# Fitting a nanobody to the helix-and-strand face of a STAS-like domain

The site on this STAS-like domain-containing protein from Legionella poses a mixed chemical problem. Hydrophobic side chains lie between helices and the edge of a β-sheet, bordered by lysines and glutamates. A binder has to cover the greasy surface while accommodating the backbone groups and charges around it. Every structure and outcome here is a computed prediction, untested by experiment.

The target sequence: MTSFKINLKDMIASEPSRASAVNIRKEILNLLKVYDTVQLDLKNVNFTPSVADEIIGVLATELGAVIFKQKIHLINVSESQKALMSHVVARRLINSEKSFHKL

The starting nanobody: DVQLVESGGGLVQPGGSLRLSCAASGRTFSIVYMGWFRQAPGKEREFVVAINRFINFDDAVSLEGRFTISRDNAKNTVYLQINSLRPEDTAVYYCASVDRPIAGQRLRASEADYWGQGTLVTVSS

The two are predicted to dock like this:
Amino acid sequence: MTSFKINLKDMIASEPSRASAVNIRKEILNLLKVYDTVQLDLKNVNFTPSVADEIIGVLATELGAVIFKQKIHLINVSESQKALMSHVVARRLINSEKSFHKL
Amino acid sequence: DVQLVESGGGLVQPGGSLRLSCAASGRTFSIVYMGWFRQAPGKEREFVVAINRFINFDDAVSLEGRFTISRDNAKNTVYLQINSLRPEDTAVYYCASVDRPIAGQRLRASEADYWGQGTLVTVSS
């Protein structure tokens, strides 16, 4: 089992934006082509909701619930970050799985 | 609705270990968190540990490092591994689930949407 650790602070250190978030997500997906898991270190990262959604929420949608939980590990997560990550992931995965039940 | 059924409680000696199980059934698609609380005689129900259904947070928050939570995704079941048991761990252990994201790393009892009936853990003195 192989794992790669990403320090997200290093990847968004200059400027957090939606465009840079898309590039980070693509890099995570590329790493998953080589490694079994990717650890995302969230220490000292200041997320906006849009950046969190673009990196993590959309990633969960692209991988699906089973693969996302299996292959993506979030570490050094603060209390506020945990709430934000839970929100963006749950919103995307519950809505996509059960859209019929809401209408 | 969600139904939660705990199992695995019993009488153990100090220093021993137990593994509790909580199986969820019914409307399980809405669950965001599952977790464990406990209530010792004469005390209020207190948070032990919880796990997010969708996200692997490698630094799960628990009452103490002796408590480990895990989830079997296929069975909608969470487990509580309790190691190095002490007499003060004697309590009724409750499973709880929450249908919404929460702030912070721990659940409050008021945030739980569903509860199991509890399983008794007794650690002999």

Numbering runs sequentially along each chain, without an antibody scheme. All mutations are in the binder, and each is made on the working design, the best one so far.

## The hydrophobic patch and its rim

The first mutant is I55M, in CDR2, where the isoleucine packs against the target's L74, M85 and V89. Compared with the starting design, it shows a loss of predicted affinity. No reliable bound arrangement emerges, so I can only suspect that flexible methionine fills this space less well than branched isoleucine.

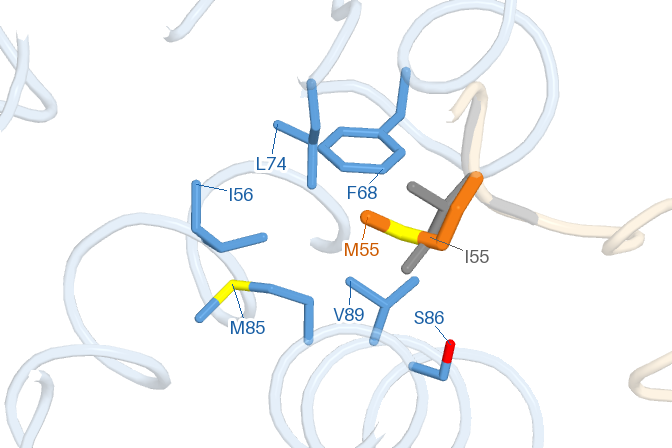
I55M near the target's L74, M85 and V89, with the old side chain gray, the new one orange and target residues blue. In every panel, a dashed line is a polar contact in that particular model; some don't hold up in repeat predictions, and the text doesn't count them.

S30R changes a CDR1 serine that only grazes the target's I94. Predicted engagement improves, and the mutant becomes the working design. The arginine is just as loosely associated with I94, so direct contacts do not explain the gain.

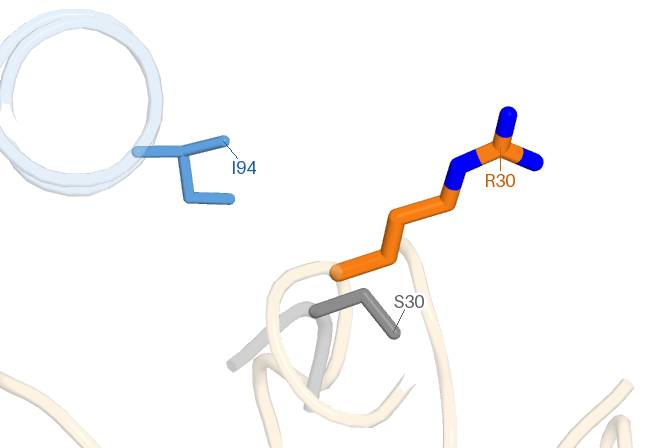
S30R beside the target's I94.

I55M is now tried with R30 present, again replacing the isoleucine that sits against the target's L74, M85 and V89. The binder is expected to bind far worse. This time there is a structure to read: methionine keeps those partners and also reaches the target's F68. Shape seems to matter more here than reach.

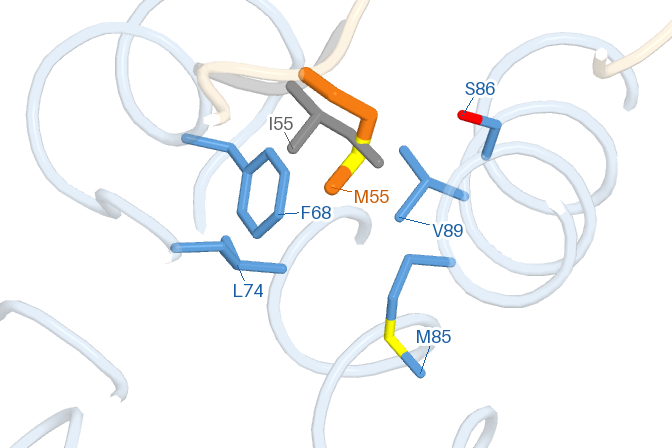
I55M among the target's F68, L74, M85 and V89.

R53N replaces a CDR2 arginine that forms a salt bridge with the target's E97 and a backbone hydrogen bond with its K69. Judged against the working design, it confers essentially no change in predicted binding and is not kept. Asparagine loses both interactions and merely brushes K69, while the binder's framework R71 comes near that like-charged lysine. On this background, the salt bridge appears dispensable.

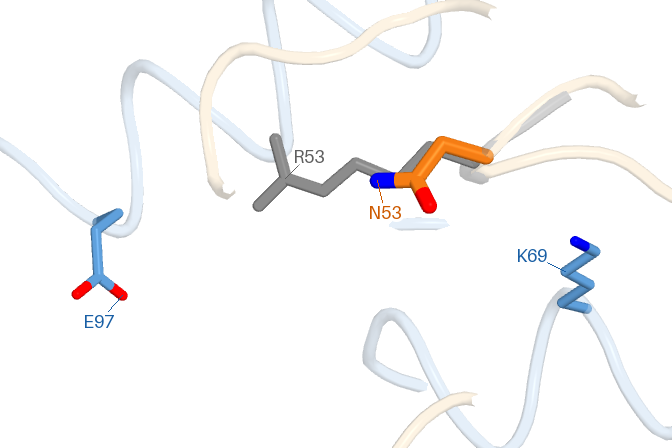
R53N with the target's K69 and E97.

F54Y adds a hydroxyl to a CDR2 ring that lies on the target's V89, A90, L93 and I94. What it produces is much weaker predicted binding. The complex cannot be placed with confidence; perhaps the hydroxyl is costly to accommodate on so nonpolar a surface.

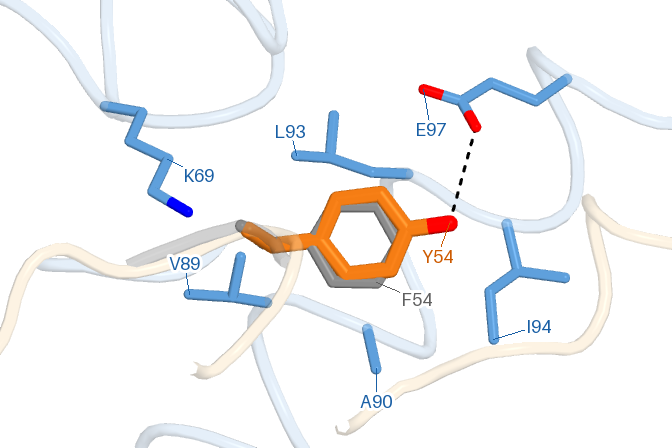
F54Y with the target's V89, A90, L93 and I94.

N52E alters a CDR2 asparagine that hydrogen-bonds to the target's S86 and makes a backbone hydrogen bond with its K69. Predicted affinity rises, and E52 joins R30 in the working design. Glutamate keeps both bonds and also packs against S86, while the binder's Y33 gives up its own bond to that serine. A longer, charged acceptor may be a better partner for the serine hydroxyl.

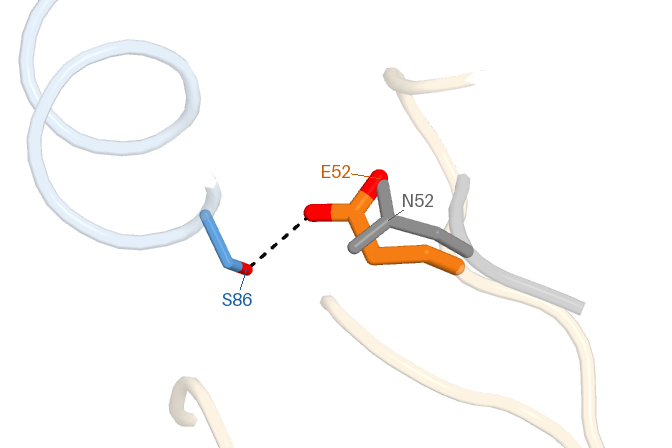
N52E beside the target's S86.

R53N returns, now next to E52, replacing the arginine that pairs with the target's E97 and bonds to its K69. In comparison with the working design, the mutant shows a large loss of computed affinity. Asparagine retains the backbone bond to K69, but the salt bridge goes, as does E52's backbone bond to K69. The binder's R71 again approaches that lysine, and its N73 bonds to it. The arginine may matter more once its neighbor is acidic, so a neutral result need not transfer between backgrounds.

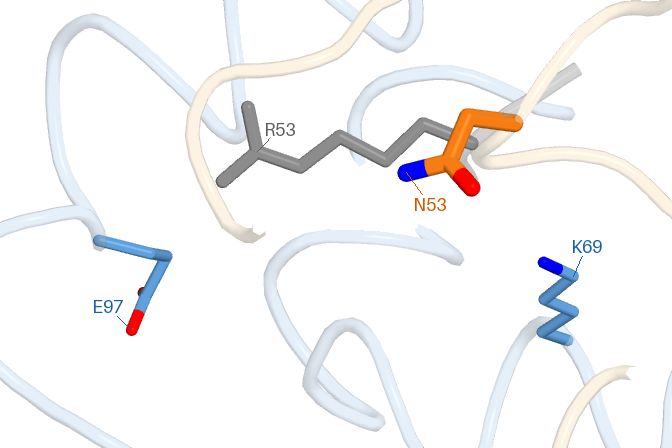
R53N on the E52 background, with the target's K69 and E97.

## CDR3 and the strand edge

D99F replaces a CDR3 aspartate that has no persistent contact with the target. Modelled engagement improves, and F99 is carried forward with R30 and E52. The phenylalanine makes no lasting contact either, but its surroundings shift. The binder's Q105 gains a backbone hydrogen bond with the target's E79 and packs on K82, and the binder's D58 settles against the target's I75. Meanwhile, the binder's V32 loses its packing on A90, and its E52 and P101 lose theirs on S86. I read this as an indirect effect on how CDR3 is presented.

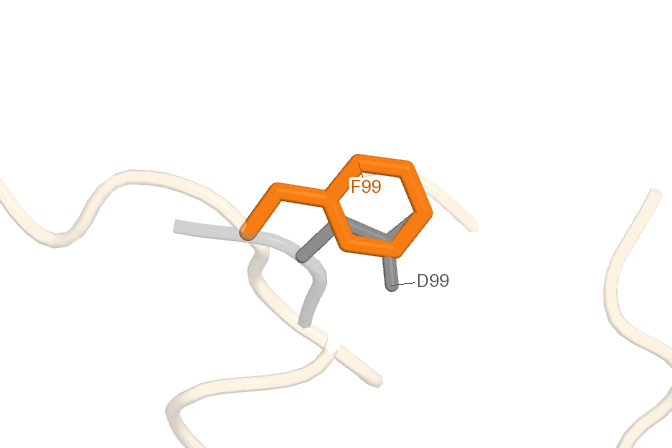
D99F, with no target residue near enough to be shown.

N56Y changes the CDR2 asparagine that packs against and hydrogen-bonds to the target's H73, while pairing backbone to backbone with L74. The binder is expected to bind much less well. Tyrosine preserves the packing and the backbone pairing but loses the bond to H73, and the binder's Q105 loses its bonds to the target's E79 and K82. A compact polar group probably suits this strand edge better than a large ring.

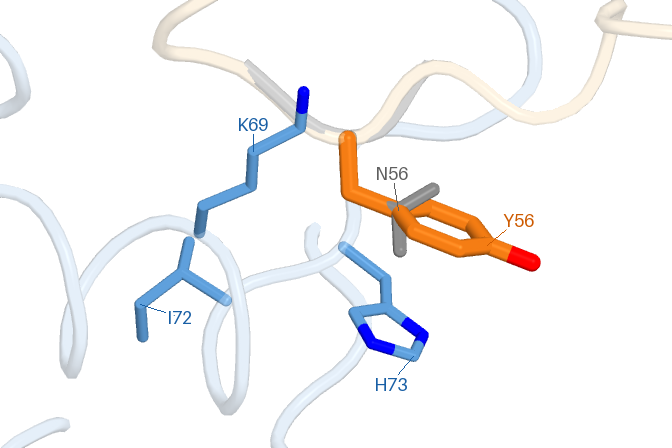
N56Y with the target's K69, I72 and H73.

F57Y modifies the CDR2 phenylalanine nestled among the target's L74, V77, K82 and M85. It confers greatly diminished binding in the prediction. Tyrosine gains a hydrogen bond to the target's S86 but loses M85, and the binder's Q105 and R106 lose their backbone bonds to the target's E79. Satisfying the hydroxyl may pull the ring from its nonpolar seat.

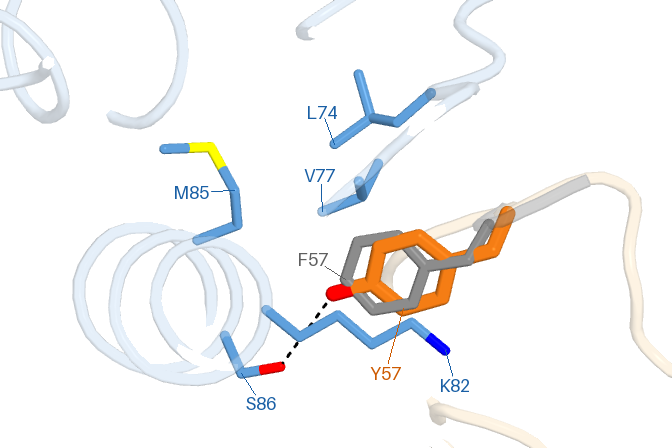
F57Y among the target's L74, V77, K82, M85 and S86.

I102V shortens a CDR3 residue that just skims the target's A83. The result is far weaker predicted binding. Valine skims A83 too, and the only contact lost is the packing of the binder's R106 on the target's E79. That hardly accounts for so large an effect, though isoleucine could be supporting the loop from within.

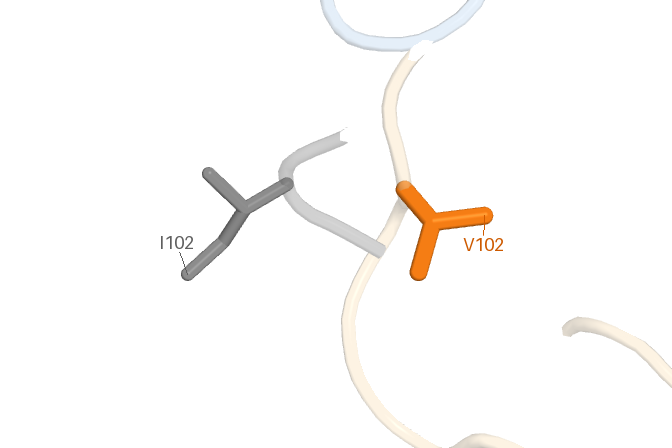
I102V, with no target residue within drawing range.

## The helical face and its hydrophobic contacts

R30P replaces the CDR1 arginine that lies at the margin of the target's I94. Predicted affinity falls relative to the working design. Proline is equally peripheral; the binder's V32 and P101 regain packing on the target's A90 and S86, while its D58 leaves I75. Arginine has now outranked both serine and proline, possibly through its charge or its effect on the loop, but the contacts offer no clear reason.

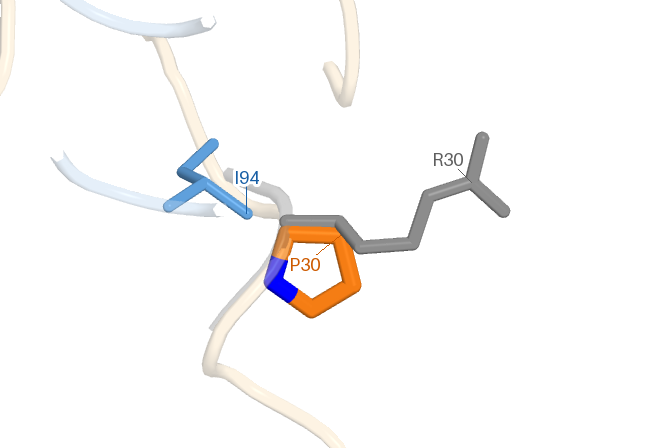
R30P beside the target's I94.

I55L moves the branch point of the side chain that rests on the target's L74, M85 and V89. Against the working design, the mutant shows a steep loss of predicted affinity. Leucine keeps those contacts and adds the target's F68 and S86, but the binder's F57 loses M85. As with methionine, touching more does not help, which suggests that isoleucine's β-branched shape fits the site and leaves room for its neighbor.

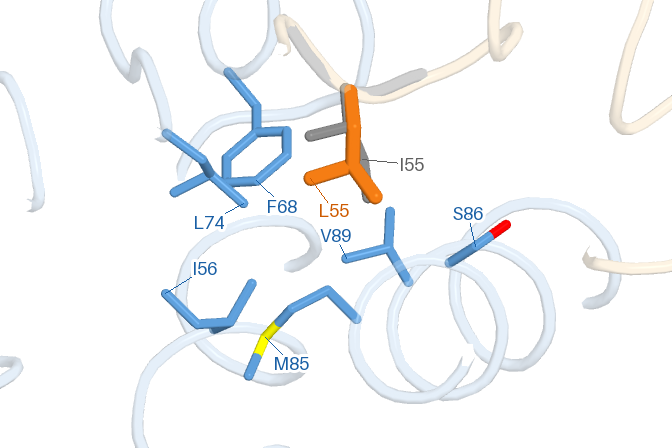
I55L among the target's F68, L74, M85, S86 and V89.

F57D puts a carboxylate in place of the ring that contacts the target's L74, V77, K82 and M85. Computed engagement is sharply reduced. No trustworthy complex is obtained. Although K82 offers a positive charge, both aspartate and tyrosine fare badly here, so the site probably wants a wholly nonpolar side chain.

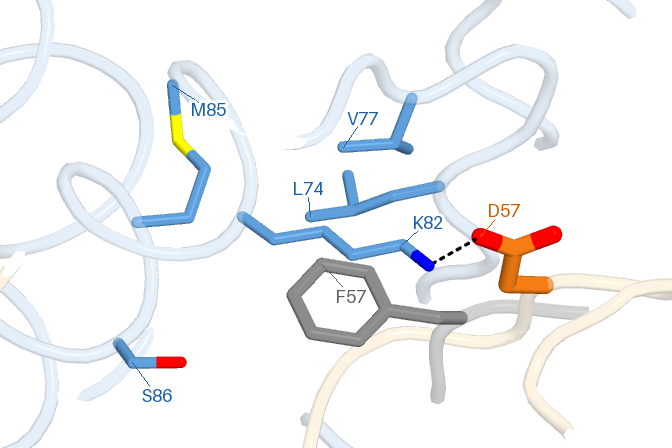
F57D with the target's L74, V77, K82, M85 and S86.

F54I exchanges the ring covering the target's V89, A90, L93 and I94 for a branched aliphatic group. The binder is expected to bind far worse. As with tyrosine, its placement on the target is uncertain. Hydrophobicity alone seems insufficient, and the two substitutions together point to a broad, flat ring without a polar tip.

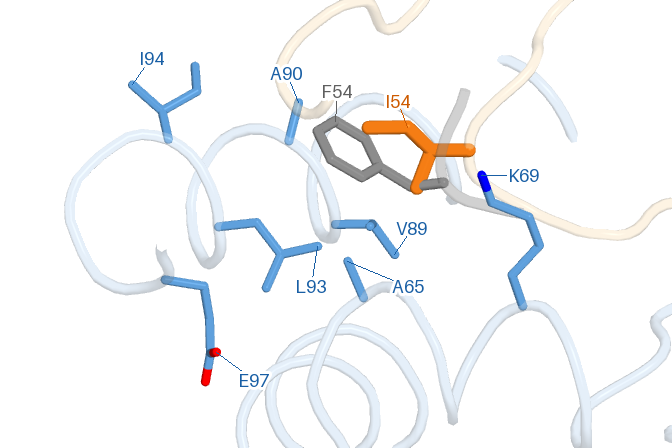
F54I with the target's V89, A90, L93 and I94.

## Where CDR3 and CDR1 meet the helices

G104H adds a side chain to a CDR3 glycine in glancing contact with the target's E79, K82 and A83. Judged against the working design, it greatly diminishes predicted binding. Histidine only brushes E79 and K82, while the binder's Q105 loses its bonds to both and its F57 loses the target's M85. Glycine's small size or backbone freedom may be what lets this turn approach the helix.

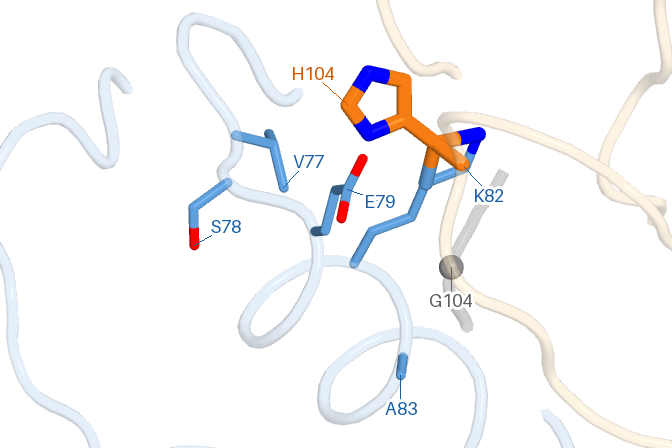
G104H near the target's V77, E79, K82 and A83.

A103N enlarges the neighboring alanine, which lightly touches the target's E79. It produces much weaker modelled binding. Asparagine extends toward the target's S80 and A83 without engaging them firmly. The binder's Q105 again loses its bonds to E79 and K82, and its D58 slips off the target's I75. Extra bulk plausibly displaces the turn.

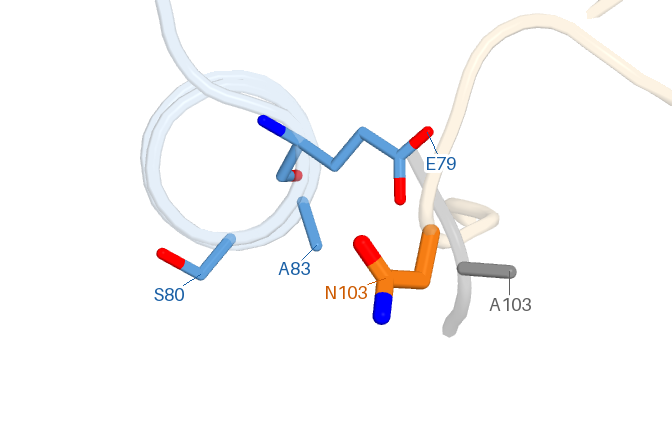
A103N near the target's E79, S80 and A83.

V32F enlarges a CDR1 valine that now makes only marginal contact with the target's S86, A90 and I94. Predicted affinity falls steeply. The ring does pack against A90 and I94, but the binder's F57 loses the target's M85, and its Q105 loses the bonds to E79 and K82. The added bulk may wedge the binder away from contacts that matter more.

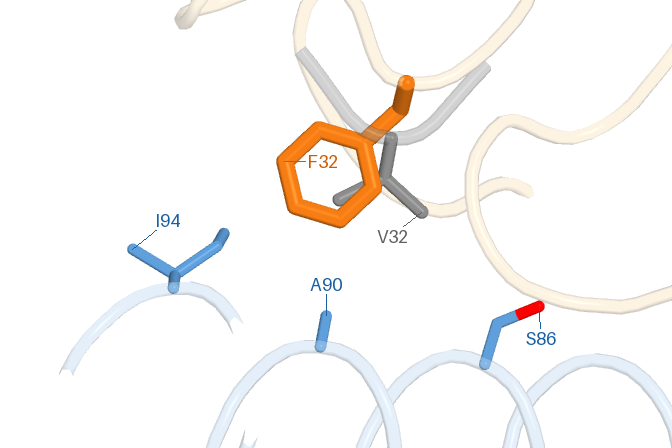
V32F with the target's S86, A90 and I94.

## What this target wants

The best design is S30R+N52E+D99F. It is predicted to bind far better than the starting nanobody, and its interface is modelled with confidence.

Its sequence: DVQLVESGGGLVQPGGSLRLSCAASGRTFRIVYMGWFRQAPGKEREFVVAIERFINFDDAVSLEGRFTISRDNAKNTVYLQINSLRPEDTAVYYCASVFRPIAGQRLRASEADYWGQGTLVTVSS

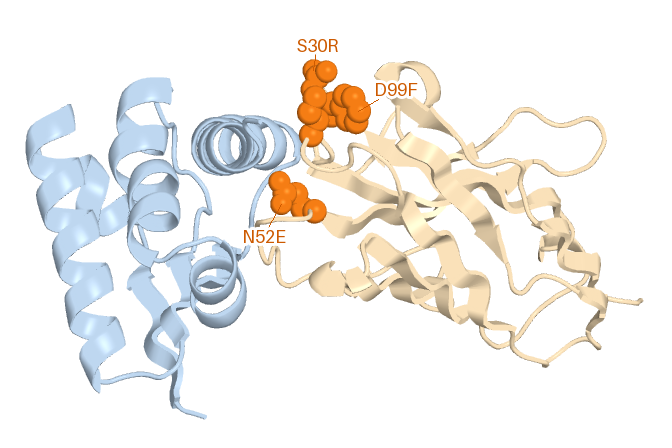
The final complex, with the target pale blue, the binder pale orange and the side chains that differ from the start as orange spheres.

The predictions favor a closely fitted hydrophobic core in CDR2: phenylalanine at 54 over the target's V89, A90, L93 and I94, isoleucine at 55 against L74, M85 and V89, and phenylalanine at 57 among L74, V77, K82 and M85. At the strand edge, the binder's N56 and D58 pair with the backbone of the target's L74, with asparagine's amide also bonding to H73.

Around that core, they favor glutamate at 52 facing the target's S86, together with arginine at 53 facing its E97. The binder's Q105 and R106 hold the target's E79, its Q105 and D59 engage K82, and its F29 rests on K98, although these positions were not varied. R30 and F99 are preferred despite making little or no contact.

The predictions argue against polar groups on the CDR2 phenylalanines, reshaping the side chains at 54 or 55, trimming I102, and adding bulk at 32, 56, 103 or 104. An extra contact is a poor guide on this surface, since it often comes with the loss of F57's packing or of CDR3's hydrogen bonds to the target.